User: The site I want to bind poses an awkward chemical problem. Much of it is glycine, alanine, threonine and proline, which offer small side chains and exposed backbone, and only a few charges are there to pair with. The target is a DeoR/GlpR family DNA-binding transcription regulator from Alphaproteobacteria, and the binder is an 84-residue helical miniprotein.
Target sequence: MARKAAGLIQPGQTILVDAGTTTAIFARELVKLSGLSVITNSLDIASTLQGAGKDVLLLGGRMAADVPATVGELTLSEIRRFRVDLCFSAPVAVHPTKGAFFYDLQEAEIAIAMAAQAPQTVILADQSKLGKTSRVQSWEAGEIGTLVTNKAAAAEQIAAFRQTGVDVVT
Starting binder sequence: MDERDKAILSELFEEAKKKFKKLKDPDDPAAKKVFLKGYSGPNGSQRKKFRRILRLNGYDSEEEIEKILEALAEKLKKYVEENL

Modelled complex:
């Protein structure tokens, strides 16, 4: 999953990456790329990339209570100052006709703000997150253009996403 | 709209038509609704992609860009809904 998502990046691009376990794993693949600029609110992603000598900008702001990430209005205002080539996000649930979802409003607000700064947002979601919903909708169906999932994803679920016009990468 | 605008609108419309024709069940009403939202909604995934294409083709005016994107969304909606 993470390796396939990294394959969507072109040399010289700037990307936004939100915080989470899935995007933290994705950052380990980003270490392998050259010529990439990364903007993130995740302390874990920033630390991984900085430790590998990669070009990373850590968005400032208040610390979230339960994850090592910056959140809130200062973080949102910083995000809005950038225009990037791609946004990568890992919502907790994604559904072909109901959209994408997070548990918390603060996480959803960050993800929404990041996606607005890119012409393309890539959703990272393994098979366990497909066909599901959660407390906060970040995107309606139709606002999701690209889904990267793992090979364990059911063919029926993959087909359901493709049937709505989503580009599914496995 | 001038000749340049009509030409690029036609090219973008043909690309959107090709994407629609690749759907396995183009007659599914729920899928069609979601597909069209990708081009018509302010945050639609395909609308954002086409906005960038227009800028790369020398369109700098927000007014010009929005006019083309609205015309595209209208043409595509008519095509998708009339081909039922």
């Amino acid at each position: 999953m993470a390796r396939k998502a990294a394959g969507l990046i072109q040399p010289g691009q700037t990307i936004l990456v939100d915080a989470g376990t899935t995007t933290a794993i994705f950052a380990r693949e980003l270490v392998k790329l050259s010529g990439l600029s990364v903007i993130t609110n995740s302390l874990d992603i920033a630390s991984t990339l900085q430790g590998a000598g990669k070009d990373v900008l850590l968005l400032g702001g208040r610390m979230a209570a339960d994850v090592p990430a910056t959140v809130g209005e200062l973080t949102l205002s910083e995000i809005r100052r950038f225009r990037v080539d791609l946004c990568f996000s890992a919502p907790v649930a994604v559904h072909p006709t109901k959209g994408a979802f997070f548990y918390d409003l603060q996480e959803a607000e960050i993800a929404i703000a990041m996606a607005a700064q890119a012409p393309q947002t890539v959703i990272l979601a393994d098979q366990s997150k497909l066909g599901k919903t959660s407390r906060v909708q970040s995107w309606e169906a139709g606002e999701i253009g690209t889904l990267v999932t793992n090979k364990a994803a059911a063919a029926e679920q993959i087909a359901a996403f493709r049937q709505t016009g989503v580009d599914v990468v496995t | 709209m001038d000749e340049r605008d009509k030409a690029i609108l036609s090219e973008l419309f043909e690309e959107a038509k090709k994407k629609f024709k690749k759907l396995k069940d183009p007659d599914d009403p729920a899928a069609k609704k979601v597909f069209l939202k990708g081009y018509s909604g302010p945050n639609g995934s395909q609308r954002k992609k086409f906005r960038r294409i227009l800028r790369l083709n020398g369109y700098d005016s927000e007014e010009e860009i929005e006019k083309i994107l609205e015309a595209l969304a209208e043409k595509l909606k008519k095509y998708v809904e009339e081909n039922l």
How does the starting design hold on, and how far can the answers be trusted?

Advisor: Everything here is computed: the complexes are predicted structures, and each verdict on binding is judged from those models, not from an experiment. In the starting model, the binder's Lys19 pairs with the target's Asp167, and Val34 sits against the target's Thr97, Ala141 and Thr164. Ser45 meets Gly142 and Glu143, while Lys48 and Arg52 reach the stretch around Pro119. The starting design is the first parent sequence, and a mutant replaces it only if it is predicted to bind better.

User: Take the loop residue Asn43 and Lys49 on helix 3. True or false: histidine in place of Asn43, together with glutamine in place of Lys49, would cost the binder some of its binding.

Advisor: True; a large loss is predicted. In the parent sequence Asn43 rests on the target's Glu143, and Lys49 only grazes Pro119. The mutant's modelled complex is too uncertain to read any new contacts from, so nothing shows which change does the harm, or why. The parent sequence stays.

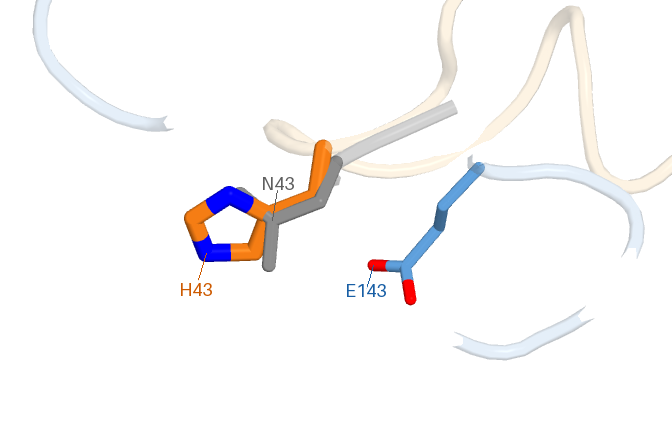
Histidine in place of Asn43, near the target's Glu143, with the old side chain gray, the new one orange and the target's residues blue. Each close-up shows one of several predicted models, with close polar atoms joined by dashes; a bond that most other predictions lack is treated as absent in the text.

User: Suppose the parent sequence acquires histidine in place of Ala31, on helix 2. Which way would binding move?

Advisor: Downward, and by a wide margin, according to the prediction. Ala31 lies against the target's Gln163. With histidine there, the model no longer settles on a trustworthy arrangement. This is a single change, so the fall belongs to it, and the likely reason is size: histidine is much bulkier than alanine. The change is dropped.

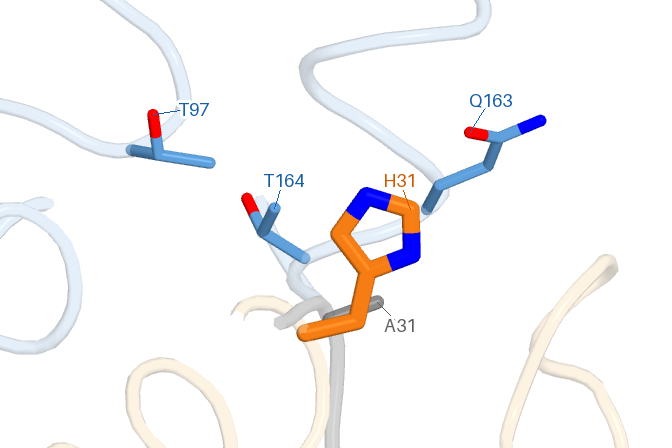
Histidine in place of Ala31, with the target's Thr97, Gln163 and Thr164.

User: Now three changes at once: phenylalanine in place of Lys19 on helix 1, leucine in place of Phe35 on helix 2, and proline in place of Asn43 in the loop. Does this mutant bind more tightly than the parent sequence?

Advisor: No, far less tightly, as modelled. Lys19 has the most to lose: it forms a salt bridge with the target's Asp167 and its side chain hydrogen-bonds to the backbone of Gly165. Phe35 makes only slight contact with Thr164 and Gly165, and Asn43 touches Glu143. No reliable new contacts can be read. Phenylalanine carries no charge to offer Asp167, which probably contributes, but the three changes can't be separated. The parent sequence is unchanged.

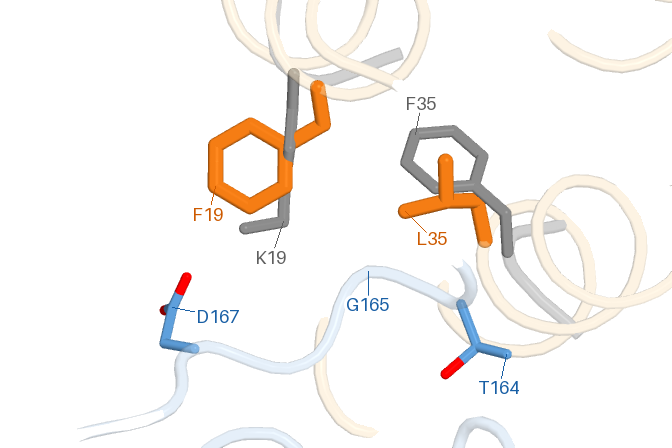
Phenylalanine in place of Lys19 and leucine in place of Phe35, laid onto the earlier pose, with the target's Thr164, Gly165 and Asp167.

User: What about a gentler change at that position: arginine in place of Lys19, paired with leucine in place of Lys37 on helix 2? Is the result a worse binder than the parent sequence?

Advisor: Yes, much worse, by prediction. Arginine keeps the positive charge facing the target's Asp167, so lost charge at position 19 can't be the explanation. Leucine does remove the charge that Lys37 offers to Glu140. The mutant's pose is too uncertain to show which change matters, and the contacts leave the result unexplained. Neither change is kept.

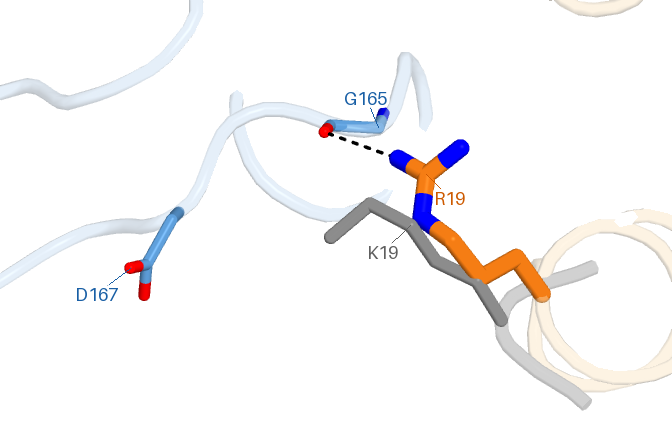
Arginine in place of Lys19, with the target's Gly165 and Asp167.

User: Ser45 starts helix 3, close to the target's Gly142. Is alanine in place of Ser45 a favourable change for binding?

Advisor: Yes, favourable; the mutant is predicted to bind better. The serine side chain hydrogen-bonds to the backbone of Gly142, and alanine gives that up. The separate backbone-to-backbone hydrogen bond with Gly142 remains, as does the contact with Glu143, and Ala45 now also touches Ile144. A small nonpolar side chain probably suits that isoleucine better than a hydroxyl does. Ala45 is carried forward into the new parent sequence.

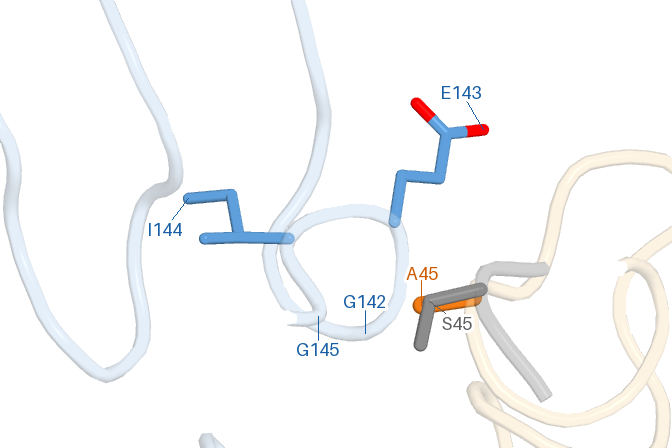
Alanine in place of Ser45, with the target's Gly142, Glu143, Ile144 and Gly145.

User: Next, three changes together: asparagine in place of Asp28 in a loop, glutamine in place of Gly38 on helix 2, and phenylalanine in place of Arg52 on helix 3. True or false: they would cost the binder some of its binding.

Advisor: False; binding is expected to improve. Position 28 has no steady contact with the target before or after. Gly38 hardly meets Gly142, whereas Gln38 lies against Gly142 and Gly165, and its side chain hydrogen-bonds to the backbone of Thr164. Position 52 stays on Pro119 either way. Glutamine probably helps by supplying a polar side chain where glycine has none, though Phe52 may share the credit. All three changes are carried forward.

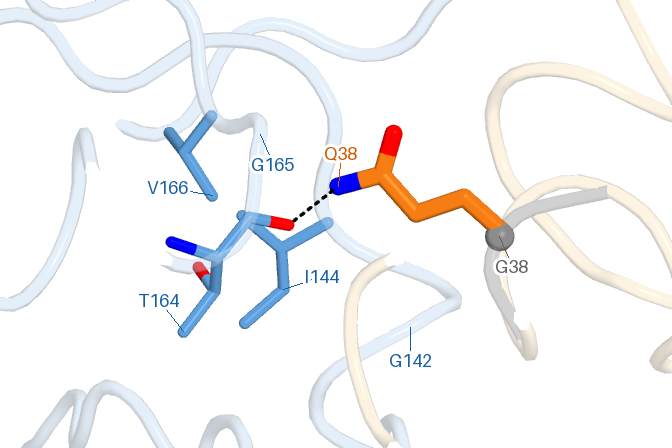
Glutamine in place of Gly38, with the target's Gly142, Ile144, Thr164, Gly165 and Val166.

User: If this new parent sequence acquires glutamate in place of Val34 on helix 2 and isoleucine in place of Phe52 on helix 3, which direction would binding move?

Advisor: Downward, and steeply, in the predictions. Val34 nestles against the target's Thr97, Ala141 and Thr164, and Phe52 against Pro119. The mutant gives no dependable pose. Glutamate puts a negative charge where a nonpolar side chain was in contact, a likely source of trouble, but the change at Phe52 could also contribute. Both are discarded.

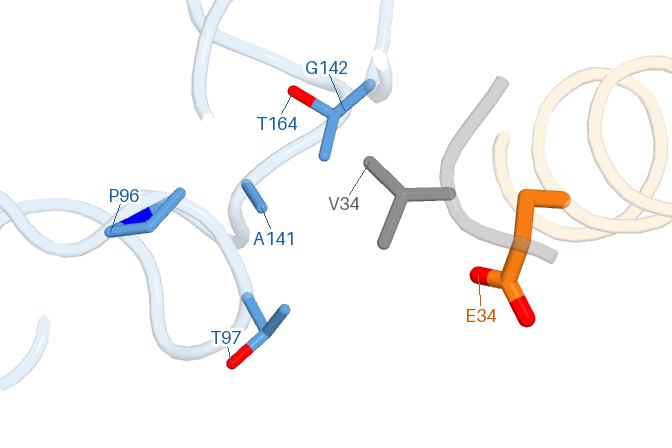
Glutamate in place of Val34, with the target's Pro96, Thr97, Ala141, Gly142 and Thr164.

User: Consider two positions without steady target contacts: glutamate in place of Arg4 on helix 1 and aspartate in place of Leu56 on helix 3. Does this mutant bind more tightly than the parent sequence?

Advisor: Yes, more tightly, as computed. Glu4 still touches nothing on the target, but Asp56 forms a salt bridge with the target's Arg83. Nearby, Phe52 now also contacts Arg83 and Gln117, and Lys48 adds a hydrogen bond to Thr121. The salt bridge between Lys37 and Glu140 disappears. Opposite charges at 56 and Arg83 are the likeliest reason for the gain, although the two changes aren't tested apart. Both are carried forward.

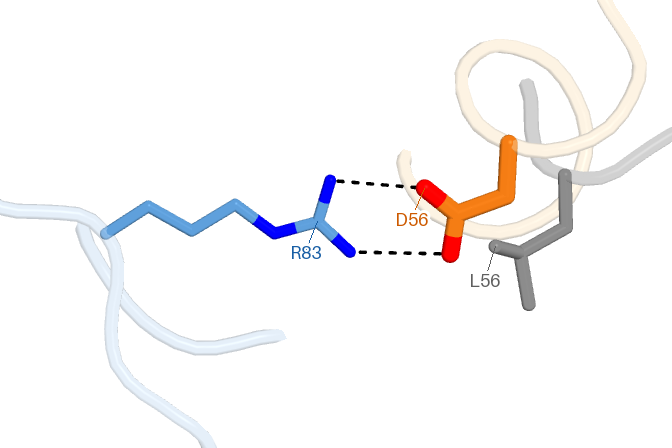
Aspartate in place of Leu56, with the target's Arg83.

User: Isoleucine in place of Leu9, on helix 1: is that mutant a worse binder than the parent sequence?

Advisor: No, it is predicted to bind about the same. Neither leucine nor isoleucine has a steady contact with the target here, and the two are similar in size and equally nonpolar, so little at the interface should change. The parent sequence keeps Leu9.

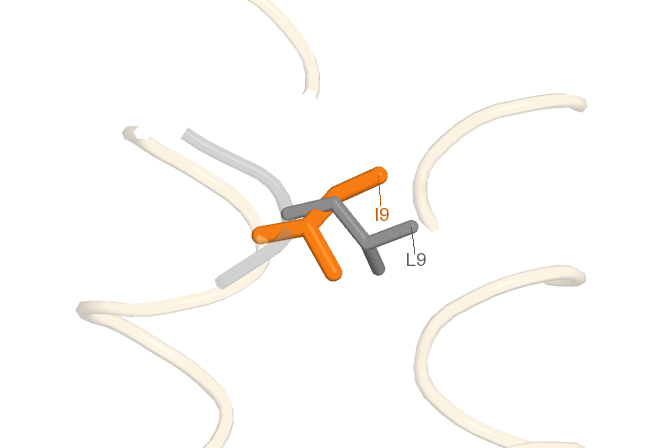
Isoleucine in place of Leu9, with no target residue close enough to be drawn.

User: Is it favourable to put arginine in place of Pro26, in the loop, along with isoleucine in place of Asp56 on helix 3?

Advisor: No, unfavourable; the models predict weaker binding. Pro26 makes only slight contact with the target's Gln163, and Arg26 makes none that lasts. Ile56 cannot form the salt bridge with Arg83. Phe52 also loses Arg83 and Gln117, and Lys48 loses Thr121. Removing the charge at 56 is the probable cause, but Arg26 may add to it. The parent sequence stands.

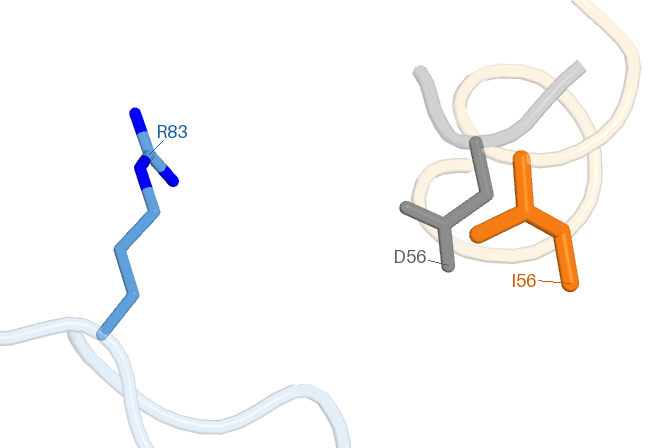
Isoleucine in place of Asp56, with the target's Arg83.

User: True or false: histidine in place of Lys24 and arginine in place of Asn43, both in loops, would cost the binder some of its binding.

Advisor: False; binding is predicted to hold level. Lys24 makes a hydrogen bond to Gln163 through its own backbone, and His24 loses it. Arg43 keeps the contact with the target's Glu143, adds a salt bridge to it, and hydrogen-bonds to the backbone of Ser138. The loss and the gain may offset each other, or both may matter little; the contacts can't say which. Neither change is adopted.

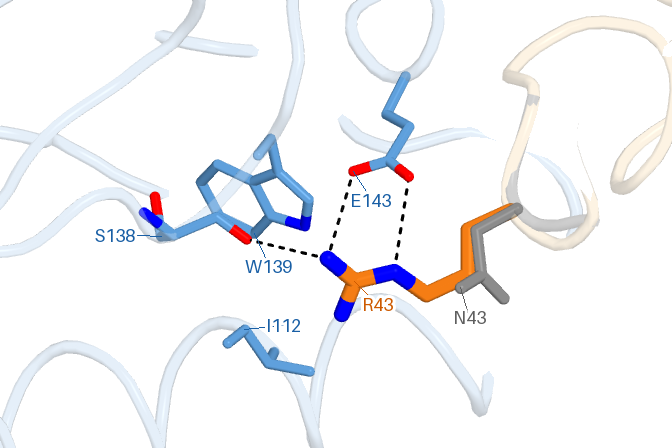
Arginine in place of Asn43, with the target's Ile112, Ser138, Trp139 and Glu143.

User: Then suppose the parent sequence acquires only arginine in place of Lys24. Which way does binding go?

Advisor: Probably nowhere; the prediction is flat. The backbone hydrogen bond to the target's Gln163 is present with either residue, and both side chains are positively charged, so the interface has little reason to change. Lys24 stays.

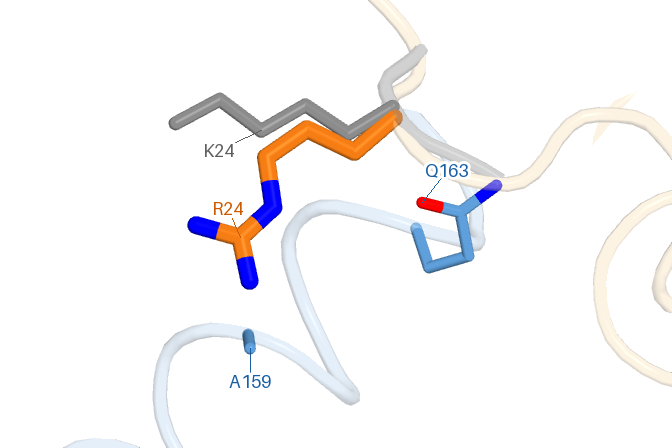
Arginine in place of Lys24, with the target's Ala159 and Gln163.

User: Here is a triple: asparagine in place of Lys19 on helix 1, arginine in place of Asn43 in the loop, and phenylalanine in place of Lys48 on helix 3. Does it bind more tightly than the parent sequence?

Advisor: No, far less tightly, by prediction. Asn19 loses every steady contact, including the salt bridge with the target's Asp167. Phe48 touches Ala116 and Pro119 but gives up the lysine's hydrogen bonds to Thr121 and to the backbone of Ala115 and Ala118. Arg43 again pairs with Glu143, Lys37 regains Glu140, and Lys49 reaches Gln120, yet none of this rescues the mutant. Losing two lysines that make polar contacts is the likely cause, with their shares unknown. The parent sequence remains.

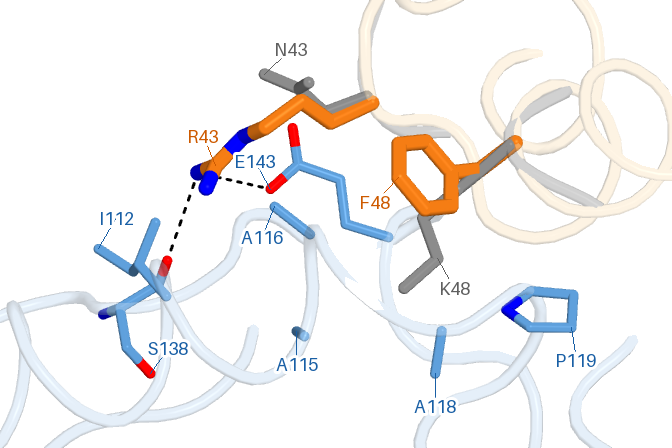
Phenylalanine in place of Lys48 and arginine in place of Asn43, with the target's Ile112, Ala115, Ala116, Ala118, Pro119, Ser138 and Glu143.

User: With isoleucine in place of Val34 on helix 2 and arginine in place of Asn43 in the loop, is the binder worse than the parent sequence?

Advisor: No, it is expected to bind about the same. Ile34 touches the same target residues as valine: Thr97, Ala141 and Thr164. Arg43 again gains its salt bridge with Glu143 and its hydrogen bond to the backbone of Ser138, with no visible benefit overall. Valine and isoleucine are both nonpolar and close in size, which probably explains the tolerance at 34. The parent sequence is kept.

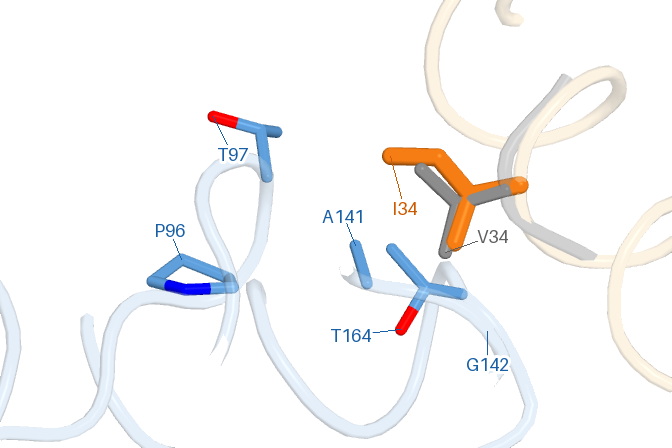
Isoleucine in place of Val34, with the target's Pro96, Thr97, Ala141, Gly142 and Thr164.

User: Is valine in place of Ala31 on helix 2, with asparagine in place of Phe52 on helix 3, favourable for binding?

Advisor: No, strongly unfavourable in the models. Val31 keeps the target's Gln163 but loses Thr164. Asn52 keeps only Pro119, where phenylalanine also reaches Arg83, Gln117 and Ala118. Elsewhere Phe35 loses Thr164 and Gly165, Ala45 loses Ile144, and the binder's Arg55 comes near Arg83, a like charge. Asparagine is smaller and more polar than phenylalanine, a plausible reason, but Val31 may be at fault too. Both changes are rejected.

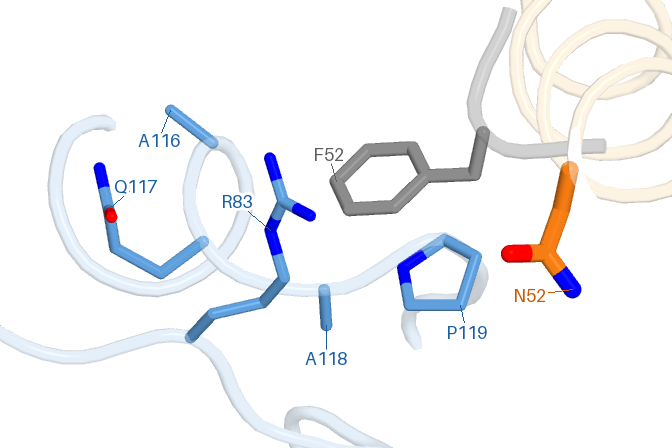
Asparagine in place of Phe52, with the target's Arg83, Ala116, Gln117, Ala118 and Pro119.

User: True or false: tyrosine in place of Asp25 in the loop, plus tyrosine in place of Phe52 on helix 3, would cost the binder some of its binding.

Advisor: True; some binding is predicted to be lost. Tyr25 still lies against the target's Gln163 but lacks the backbone hydrogen bond that Asp25 makes there. Tyr52 keeps Ala118 and Pro119 and loses Arg83 and Gln117, and the salt bridge between Asp56 and Arg83 goes as well. The added hydroxyl at 52 may be unwelcome, but the two changes can't be told apart. The parent sequence is retained.

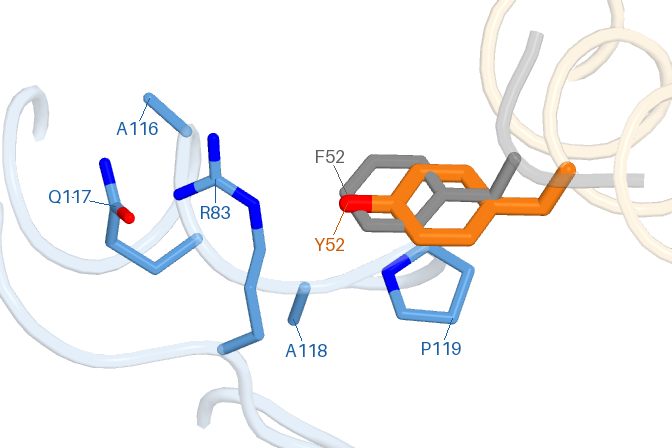
Tyrosine in place of Phe52, with the target's Arg83, Ala116, Gln117, Ala118 and Pro119.

User: So which sequence comes out best overall?

Advisor: The mutant that brought in Glu4 and Asp56, which also carries Ala45, Asn28, Gln38 and Phe52. It is predicted to bind far better than the starting design, with a confident modelled interface.
Best binder sequence: MDEEDKAILSELFEEAKKKFKKLKDPDNPAAKKVFLKQYSGPNGAQRKKFRFILRDNGYDSEEEIEKILEALAEKLKKYVEENL

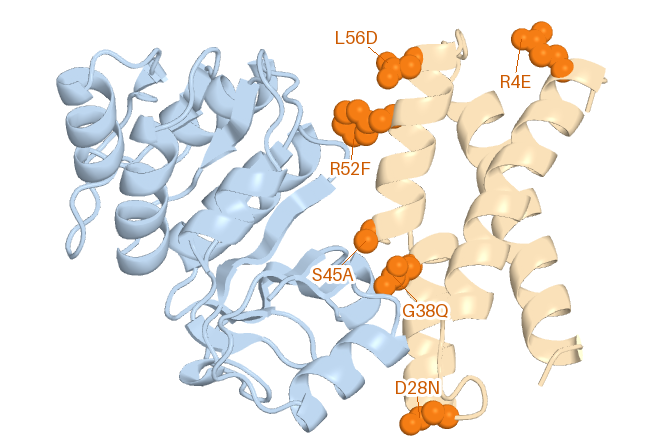
The whole final complex, with the target pale blue, the binder pale orange, and the side chains that differ from the start shown as orange spheres.

User: What, then, does this target want from a binder?

Advisor: The predictions favor small or nonpolar side chains against the small-residue surface, and polar ones where backbone or charge is exposed. Position 31 wants to stay small: histidine alone is enough to spoil the model. Position 34 wants an aliphatic side chain, since isoleucine does as well as valine, while glutamate appears only in a failing pair. Alanine at 45 is the clearest gain, because it was tested alone.

Lysine looks best at 19, facing Asp167 and Gly165, and at 48, near Ala115, Ala118 and Thr121. Every mutant that replaces either one falls far, though always with other changes present. Gln38, Phe52 and Asp56 each arrive in improving mutants. Replacing Phe52 with isoleucine, asparagine or tyrosine, or Asp56 with isoleucine, goes with a predicted loss, again never in isolation.

Positions 9 and 24 tolerate similar residues, and arginine at 43 adds contacts without a predicted benefit, so a new contact is not a gain in itself. What the predictions advise against is bulk at 31, charge at 34, and giving up the lysines at 19 and 48.